# Reshaping an antibody against an Acinetobacter HxlR-type protein

The starting design is an antibody Fv modelled against an HxlR-type helix-turn-helix protein from Acinetobacter. Structures and outcomes alike come from computation, with no assay behind them.

Target: MSKNYQKLEDVIGCKWSVSVLLAVATGINRPGMLEKHIDGISTKVLSERLRKLTVYGLLDKHSFAEIPPRTEYTLTLLGKKLISIIQQIHELDANSTDIH

Starting design: VH: EVKLHQSGAELVNPGASVKISCKAPGYDLDDYDLEWVKQRPGHGLEWIGEIGVDYSLTNYNEKFKDKATFTADTSSNTAYMQLSSLTSDDSAVYYCAKREPSYWGQGTTVTVSS VL: DIELTQSPSSMYASLGERVTITCKASQDIYNQLNWFQQKPGKSPKTLIYHAKYLKDGVPSRFSGSGSGQDYSLIISSLEFEDMGIYYCLQNYIELLTFGGGTKLELK

Predicted complex (target, then binder):
Amino acid sequence: MSKNYQKLEDVIGCKWSVSVLLAVATGINRPGMLEKHIDGISTKVLSERLRKLTVYGLLDKHSFAEIPPRTEYTLTLLGKKLISIIQQIHELDANSTDIH
Amino acid sequence: EVKLHQSGAELVNPGASVKISCKAPGYDLDDYDLEWVKQRPGHGLEWIGEIGVDYSLTNYNEKFKDKATFTADTSSNTAYMQLSSLTSDDSAVYYCAKREPSYWGQGTTVTVSS
Amino acid sequence: DIELTQSPSSMYASLGERVTITCKASQDIYNQLNWFQQKPGKSPKTLIYHAKYLKDGVPSRFSGSGSGQDYSLIISSLEFEDMGIYYCLQNYIELLTFGGGTKLELK
Repeated sequence: MSKNYQKLEDVIGCKWSVSVLLAVATGINRPGMLEKHIDGISTKVLSERLRKLTVYGLLDKHSFAEIPPRTEYTLTLLGKKLISIIQQIHELDANSTDIH
Repeated sequence: EVKLHQSGAELVNPGASVKISCKAPGYDLDDYDLEWVKQRPGHGLEWIGEIGVDYSLTNYNEKFKDKATFTADTSSNTAYMQLSSLTSDDSAVYYCAKREPSYWGQGTTVTVSS
Repeated sequence: DIELTQSPSSMYASLGERVTITCKASQDIYNQLNWFQQKPGKSPKTLIYHAKYLKDGVPSRFSGSGSGQDYSLIISSLEFEDMGIYYCLQNYIELLTFGGGTKLELK
């Protein structure tokens, strides 16, 4: 199993990582806003997930020299592709009760 | 200030191919996704597609999937777009751009002779 | 496919005038919208990214607003150097599309 596949598997299997990606995809791109939007996530977990998703190449981090400093995240091409896959998984799950 | 540098203007025959280069001195190709854009005279901007070099990912506009091919050479830190089977409709200025895009190349004019 | 409809396609405005250019998306694009300026013979120059954030070096008279499907570029007080064509771009999932452009000319 490749190292890149293991990274993607790690993300898909983690509800907090998926929640962060989906929130960024909807334009919620600041750490403080993400913490408020994702019910039950701690500051420590959010910070760790944002760092991991950036290292995995799914997010880009943007720092703005303002007072106070502002940090924002956006999806990379890989991040956009993974979001599309995650949405297909959610559609598959939503349709599972229609089996006859 | 980041500037993308593209190869020079091309005058080519119908049916030929052309390869346009793009690089950003001081920045690795692996650090960003690159967009390719077409602009014909008197027309707006058209997105051709994008390449993510780190994972060897490409994403093409359906209109251009049989026209354009994206490659990259990490040893020369250069991205390329090849246009094939050129017709007069392919005469345009072509841009590379990066970061959604926040920075644009200077453009490469391709003229397909009739 | 996500379509962007820019309005107006062209306009005349006077120096010092407040100018508003709109971009309507065919679906929700979650603020994944950029604004560009292009002068004749030049490459596009990014003004605004993510609907409202001003790119470094862009004058503060430019601002962006909107959400969902409806977005605007605003020039608070038009200057001579602001003449040109303005484009919006959506970069929401998979496909990127440009608006048709708005040509801004001095009255």

Numbering is sequential along each chain, and binder residues carry VH or VL. VH sits around target Leu77 and Leu78, while VL spreads across target Thr26, Phe64, Arg70, Thr74 and Lys80. Each mutant is compared with the parent sequence, the best design so far.

## Mutant 1

Tyrosine goes in place of VH Asn59, leucine in place of VL Tyr30 and serine in place of VL Ile93. Tyr30 rests on target Thr26; the others only graze the target.

Computed binding goes down. The model finds no reliable pose, leaving the cause open.

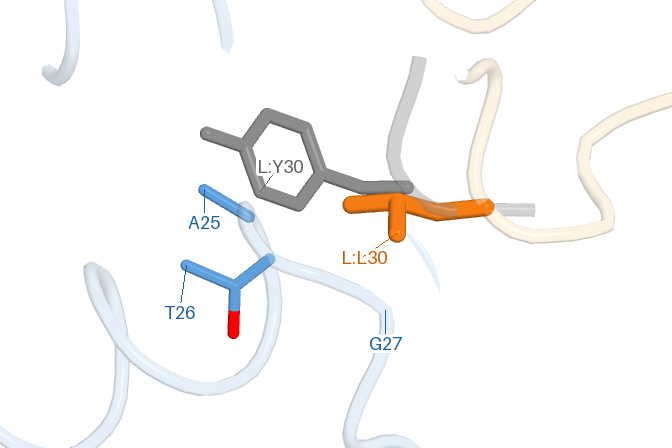
VL Tyr30 (old, gray) and leucine (new, orange) near target Ala25, Thr26 and Gly27 (blue). Throughout, dashed lines are the polar contacts of just the one model drawn; the text goes by what most predictions agree on, which may be fewer bonds.

## Mutant 2

Isoleucine replaces VH Leu57, phenylalanine VL Tyr53 and valine VL Ile93. The originals lie against target Leu78, Arg70 and, faintly, Lys80, respectively.

Though conservative, the set is expected to reduce affinity. Its placement is too uncertain to explain why.

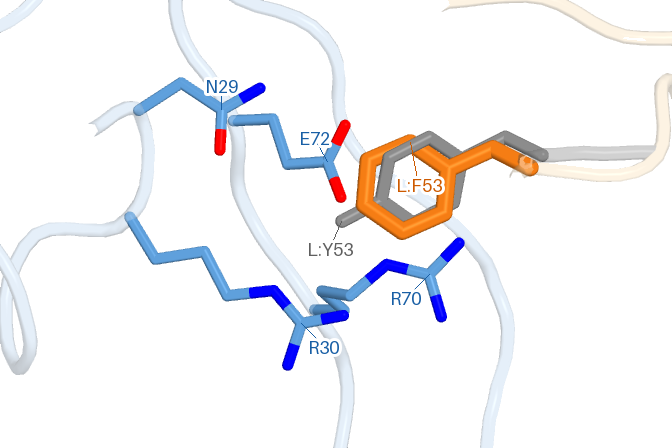
Phenylalanine at VL 53, overlaid near target Arg70 and Glu72.

## Mutant 3

This mutant has glutamate in place of VH Asp33, which hydrogen-bonds to the target's Leu77 backbone, and isoleucine in place of VL Tyr53, beside target Arg70.

Predicted binding falls, with no dependable pose. The longer acid might fit that backbone bond poorly.

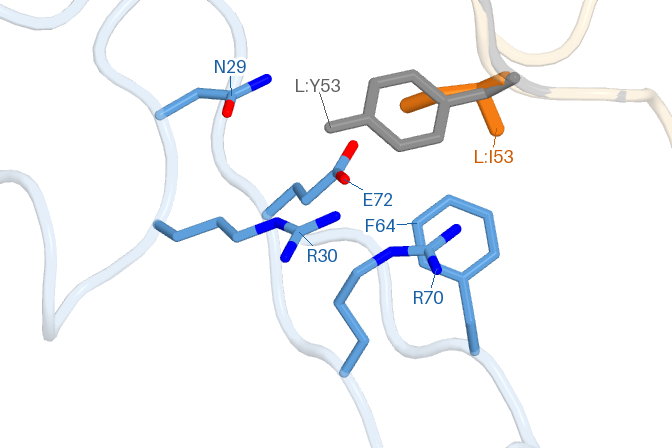
Isoleucine at VL 53, overlaid near target Arg70 and Glu72.

## Mutant 4

Serine replaces VH Leu29, tryptophan VL Gln32 and arginine VL Tyr53. Only Tyr53 has a steady partner, target Arg70.

Computed binding goes up, and this becomes the parent sequence. VL Trp32 hydrogen-bonds to the target's Ala25 backbone and covers Gly27, Asn29 and Thr74. VL Arg53, despite nearby target Arg30, forms a salt bridge with Glu72 and a hydrogen bond with Asn29. The broad ring and charge pairing probably both help; VH Ser29 makes no lasting contact.

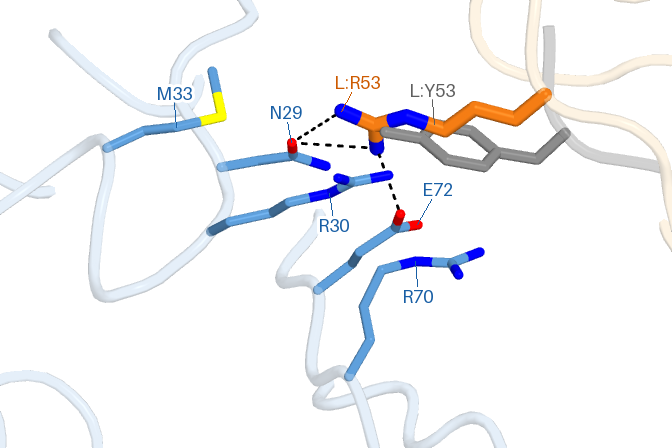
Arginine replacing VL Tyr53 near target Asn29, Arg30 and Glu72.

## Mutant 5

Arginines replace VL Tyr30, on target Thr26, and VL Tyr92, whose backbone bonds to target Lys80. Tyrosine goes in place of VL Leu96, which brushes that lysine.

Predicted binding drops sharply, and no clear pose emerges. Added positive charge near Lys80 may be unwelcome.

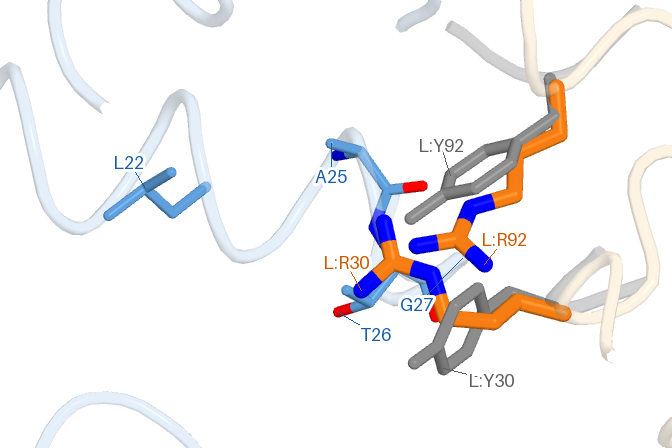
Arginines at VL 30 and 92, overlaid near target Ala25 and Thr26.

## Mutant 6

Threonine replaces VH Asp30, which has no steady partner, and serine replaces VH Asp31, which skims target Asp60. VL Leu96, at the edge of target Lys80, becomes tyrosine.

These mutations are expected to enhance affinity and are carried forward. VH Ser31 settles against target Asp60, plausibly easing repulsion between acids, and VL Tyr96 hydrogen-bonds to Lys80. That tyrosine also appears in mutant 5, which points suspicion at the arginines there.

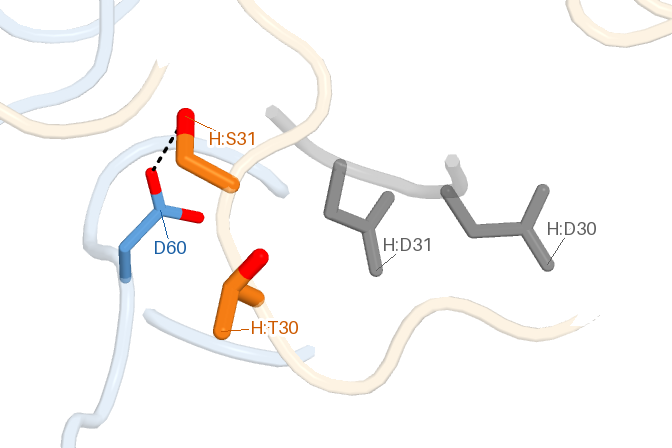
Threonine and serine replacing VH Asp30 and Asp31, overlaid near target Asp60.

## Mutant 7

Tyrosine replaces VH Ser29, leucine VH Ile51 and isoleucine VL Tyr30. Ser29 has no steady contact, Ile51 grazes target Leu77 and Tyr30 meets target Thr26.

Computed binding goes down a long way. VL Ile30 still reaches Thr26 and VH Leu51 loses only a faint touch, so contacts do not explain the fall.

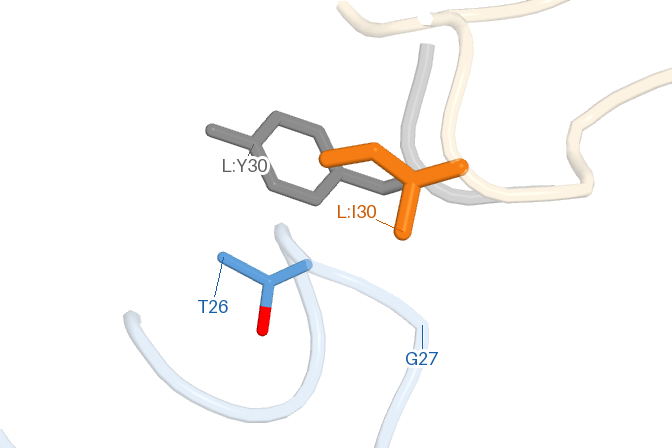
Isoleucine replacing VL Tyr30 beside target Thr26 and Gly27.

## Mutant 8

In VL, asparagine replaces Tyr30, leucine Arg53 and glutamine Tyr96. The originals engage target Thr26, the Asn29–Glu72 patch and Lys80, respectively.

A large loss of affinity is predicted. The new side chains only skim the target, and VL Trp32 slips off target Gly27 and Thr74. A new salt bridge between VL Asp56 and target Arg70 apparently cannot compensate.

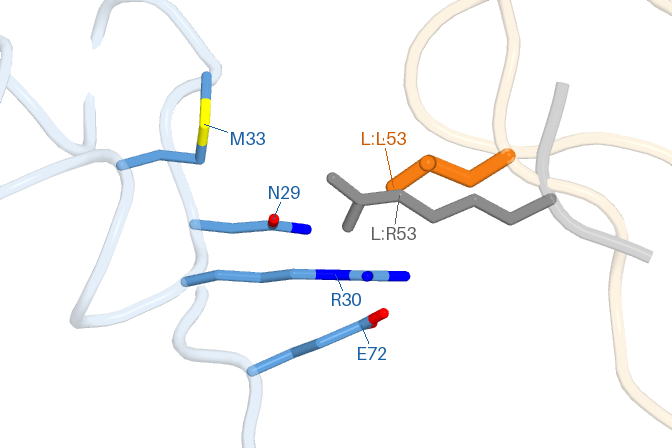
Leucine replacing VL Arg53 near target Asn29 and Glu72.

## Mutant 9

In VH, glutamine replaces Glu50, arginine Gly52 and valine Thr58. Glu50 leans on target Leu77, Gly52 just reaches it, and Thr58's backbone bonds to target Lys81.

Modelled binding is much weaker. The pose shifts and none of the new residues holds a contact, perhaps because arginine needs room that glycine does not.

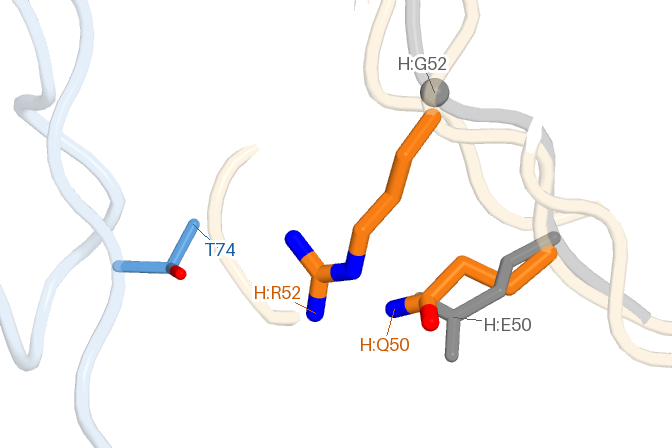
Glutamine and arginine replacing VH Glu50 and Gly52, overlaid with target Thr74 shown.

## Mutant 10

Aspartate goes in place of VH Leu57, nestled among target Leu77, Leu78 and Lys81. Glutamine replaces VL Tyr30, on target Thr26.

Computed binding plunges, and the pose is unresolved. Burying an acid against leucines would probably be costly, though the tyrosine's loss may contribute.

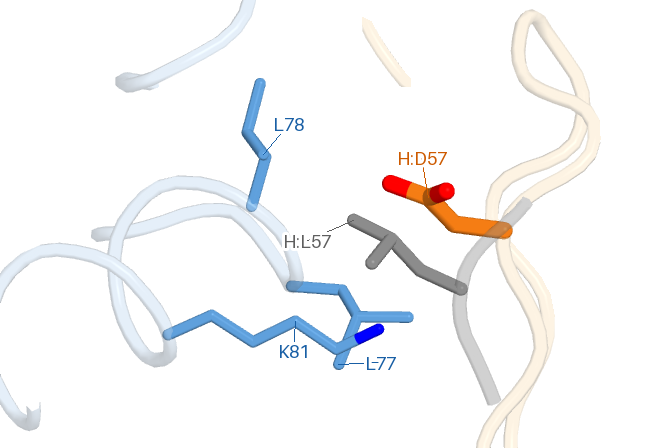
Aspartate replacing VH Leu57 near target Leu77, Leu78 and Lys81.

## Mutant 11

Aspartate replaces VH Glu50, on target Leu77. Arginines replace VL His50, bonded to the target's Gly27 backbone, and VL Tyr92, which brushes target Ala25.

The combination is expected to reduce affinity greatly. No trustworthy pose results, but arginine may be too long for histidine's close backbone contact.

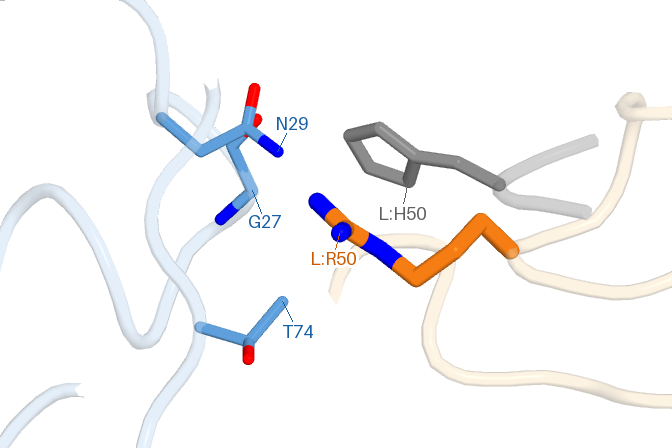
Arginine replacing VL His50 near target Gly27, Asn29 and Thr74.

## Mutant 12

Tyrosine replaces VH Ser31, against target Asp60, and phenylalanine replaces VH Gly52, near target Leu77. Lysine goes in place of VL Tyr49, which hydrogen-bonds to target Arg70 and Glu72.

Predicted binding falls steeply, and the model cannot place the antibody confidently. Crowding by the new rings is one possibility.

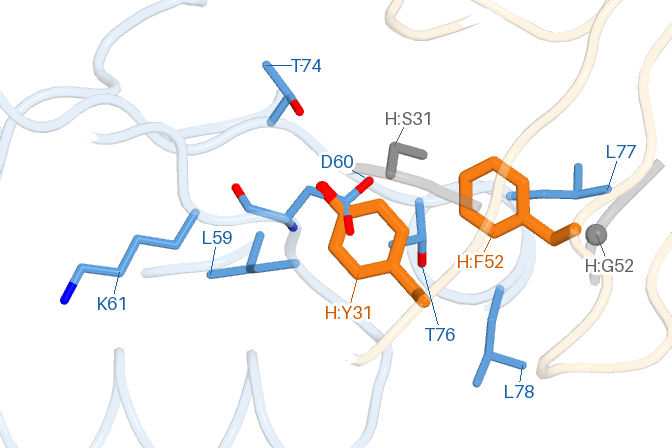
Tyrosine at VH 31 and phenylalanine at VH 52, overlaid near target Asp60 and Leu77.

## Mutant 13

Serine replaces VH Asp33, alanine VH Thr58 and glycine VL Tyr49. The originals hydrogen-bond to the target at Leu77, Lys81 and the Arg70–Glu72 pair, respectively.

Computed binding goes down heavily, without a settled pose. Trimming the aspartate and tyrosine likely removes useful anchors.

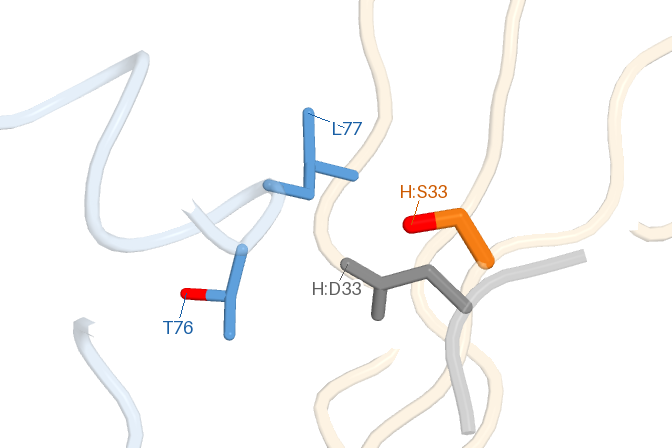
Serine replacing VH Asp33 near target Thr76 and Leu77.

## Mutant 14

Arginine goes in place of VH Ser102, which has no steady contact, and aspartate in place of VL Glu94, which grazes target Lys80.

Computed binding goes up, giving a new parent sequence. VH Arg102 lightly touches target His62, Phe64 and Glu72, while VL Asp94 still grazes Lys80. VH Asn59 gains contact with target Leu77, and VH Thr58 loses its bond to Lys81. Attraction to Glu72 may help, but these small changes offer no firm explanation.

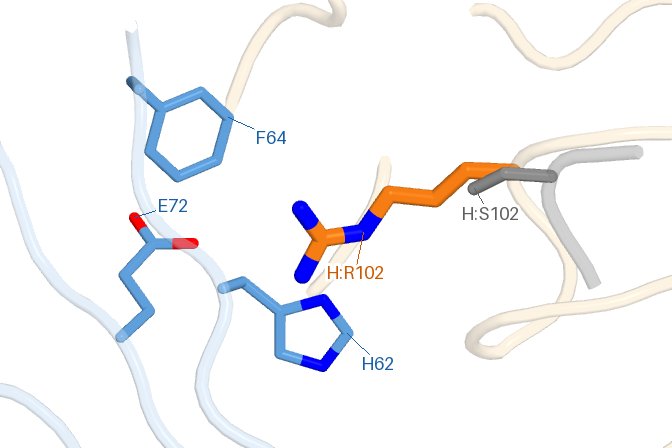
Arginine replacing VH Ser102 near target His62, Phe64 and Glu72.

## Mutant 15

Alanine replaces VH Ser31, serine VH Asp33 and glycine VL Arg53. Ser31 now only skims target Asp60, Asp33 holds target Thr76 and Leu77, and Arg53 pairs with target Glu72.

Expected affinity is far lower. VH Ser33 loses the backbone bond, VL Gly53 makes no steady contact, and VL Tyr49 lets go of target Arg70 and Glu72. Weakening both chains' polar anchors probably accounts for it.

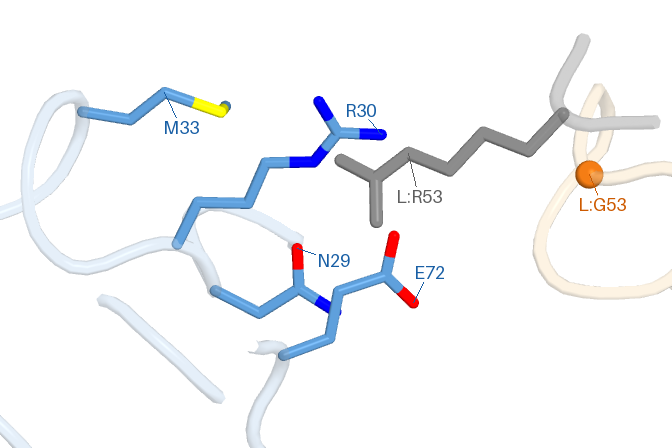
Glycine replacing VL Arg53 near target Asn29, Arg30 and Glu72.

## What this target wants

The best design is mutant 14, which includes the mutations from mutants 4 and 6. It has a confidently modelled interface and far stronger predicted binding than the start.

Final design: VH: EVKLHQSGAELVNPGASVKISCKAPGYDSTSYDLEWVKQRPGHGLEWIGEIGVDYSLTNYNEKFKDKATFTADTSSNTAYMQLSSLTSDDSAVYYCAKREPRYWGQGTTVTVSS VL: DIELTQSPSSMYASLGERVTITCKASQDIYNWLNWFQQKPGKSPKTLIYHAKRLKDGVPSRFSGSGSGQDYSLIISSLEFEDMGIYYCLQNYIDLYTFGGGTKLELK

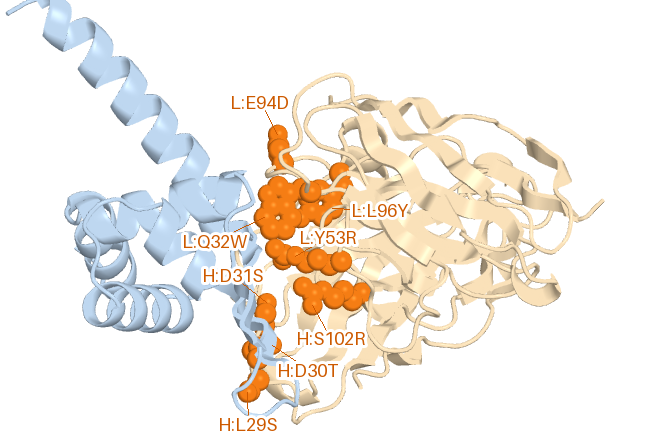
The final complex, with the target pale blue, the binder pale orange and mutated side chains as orange spheres.

Because mutations always come in groups, individual preferences are inferences. In VH, the predictions favor hydrophobic Leu57 against target Leu77 and Leu78, Asp33 bonding to the Leu77 backbone, and Glu50 forming a salt bridge with Lys80. A small neutral residue at VH 31 seems to suit target Asp60.

In VL, they favor the rings of Tyr30, Trp32 and His50 along the target's Ala25–Asn29 stretch. Around target Glu72 they favor positive Arg53 and hydrogen-bonding Tyr49, and at target Lys80, the hydroxyl of Tyr96.

The predictions argue against bulk at VH 52, an acid at VH 57, arginine at VL 92, replacing VL Tyr30 and shortening the polar anchors.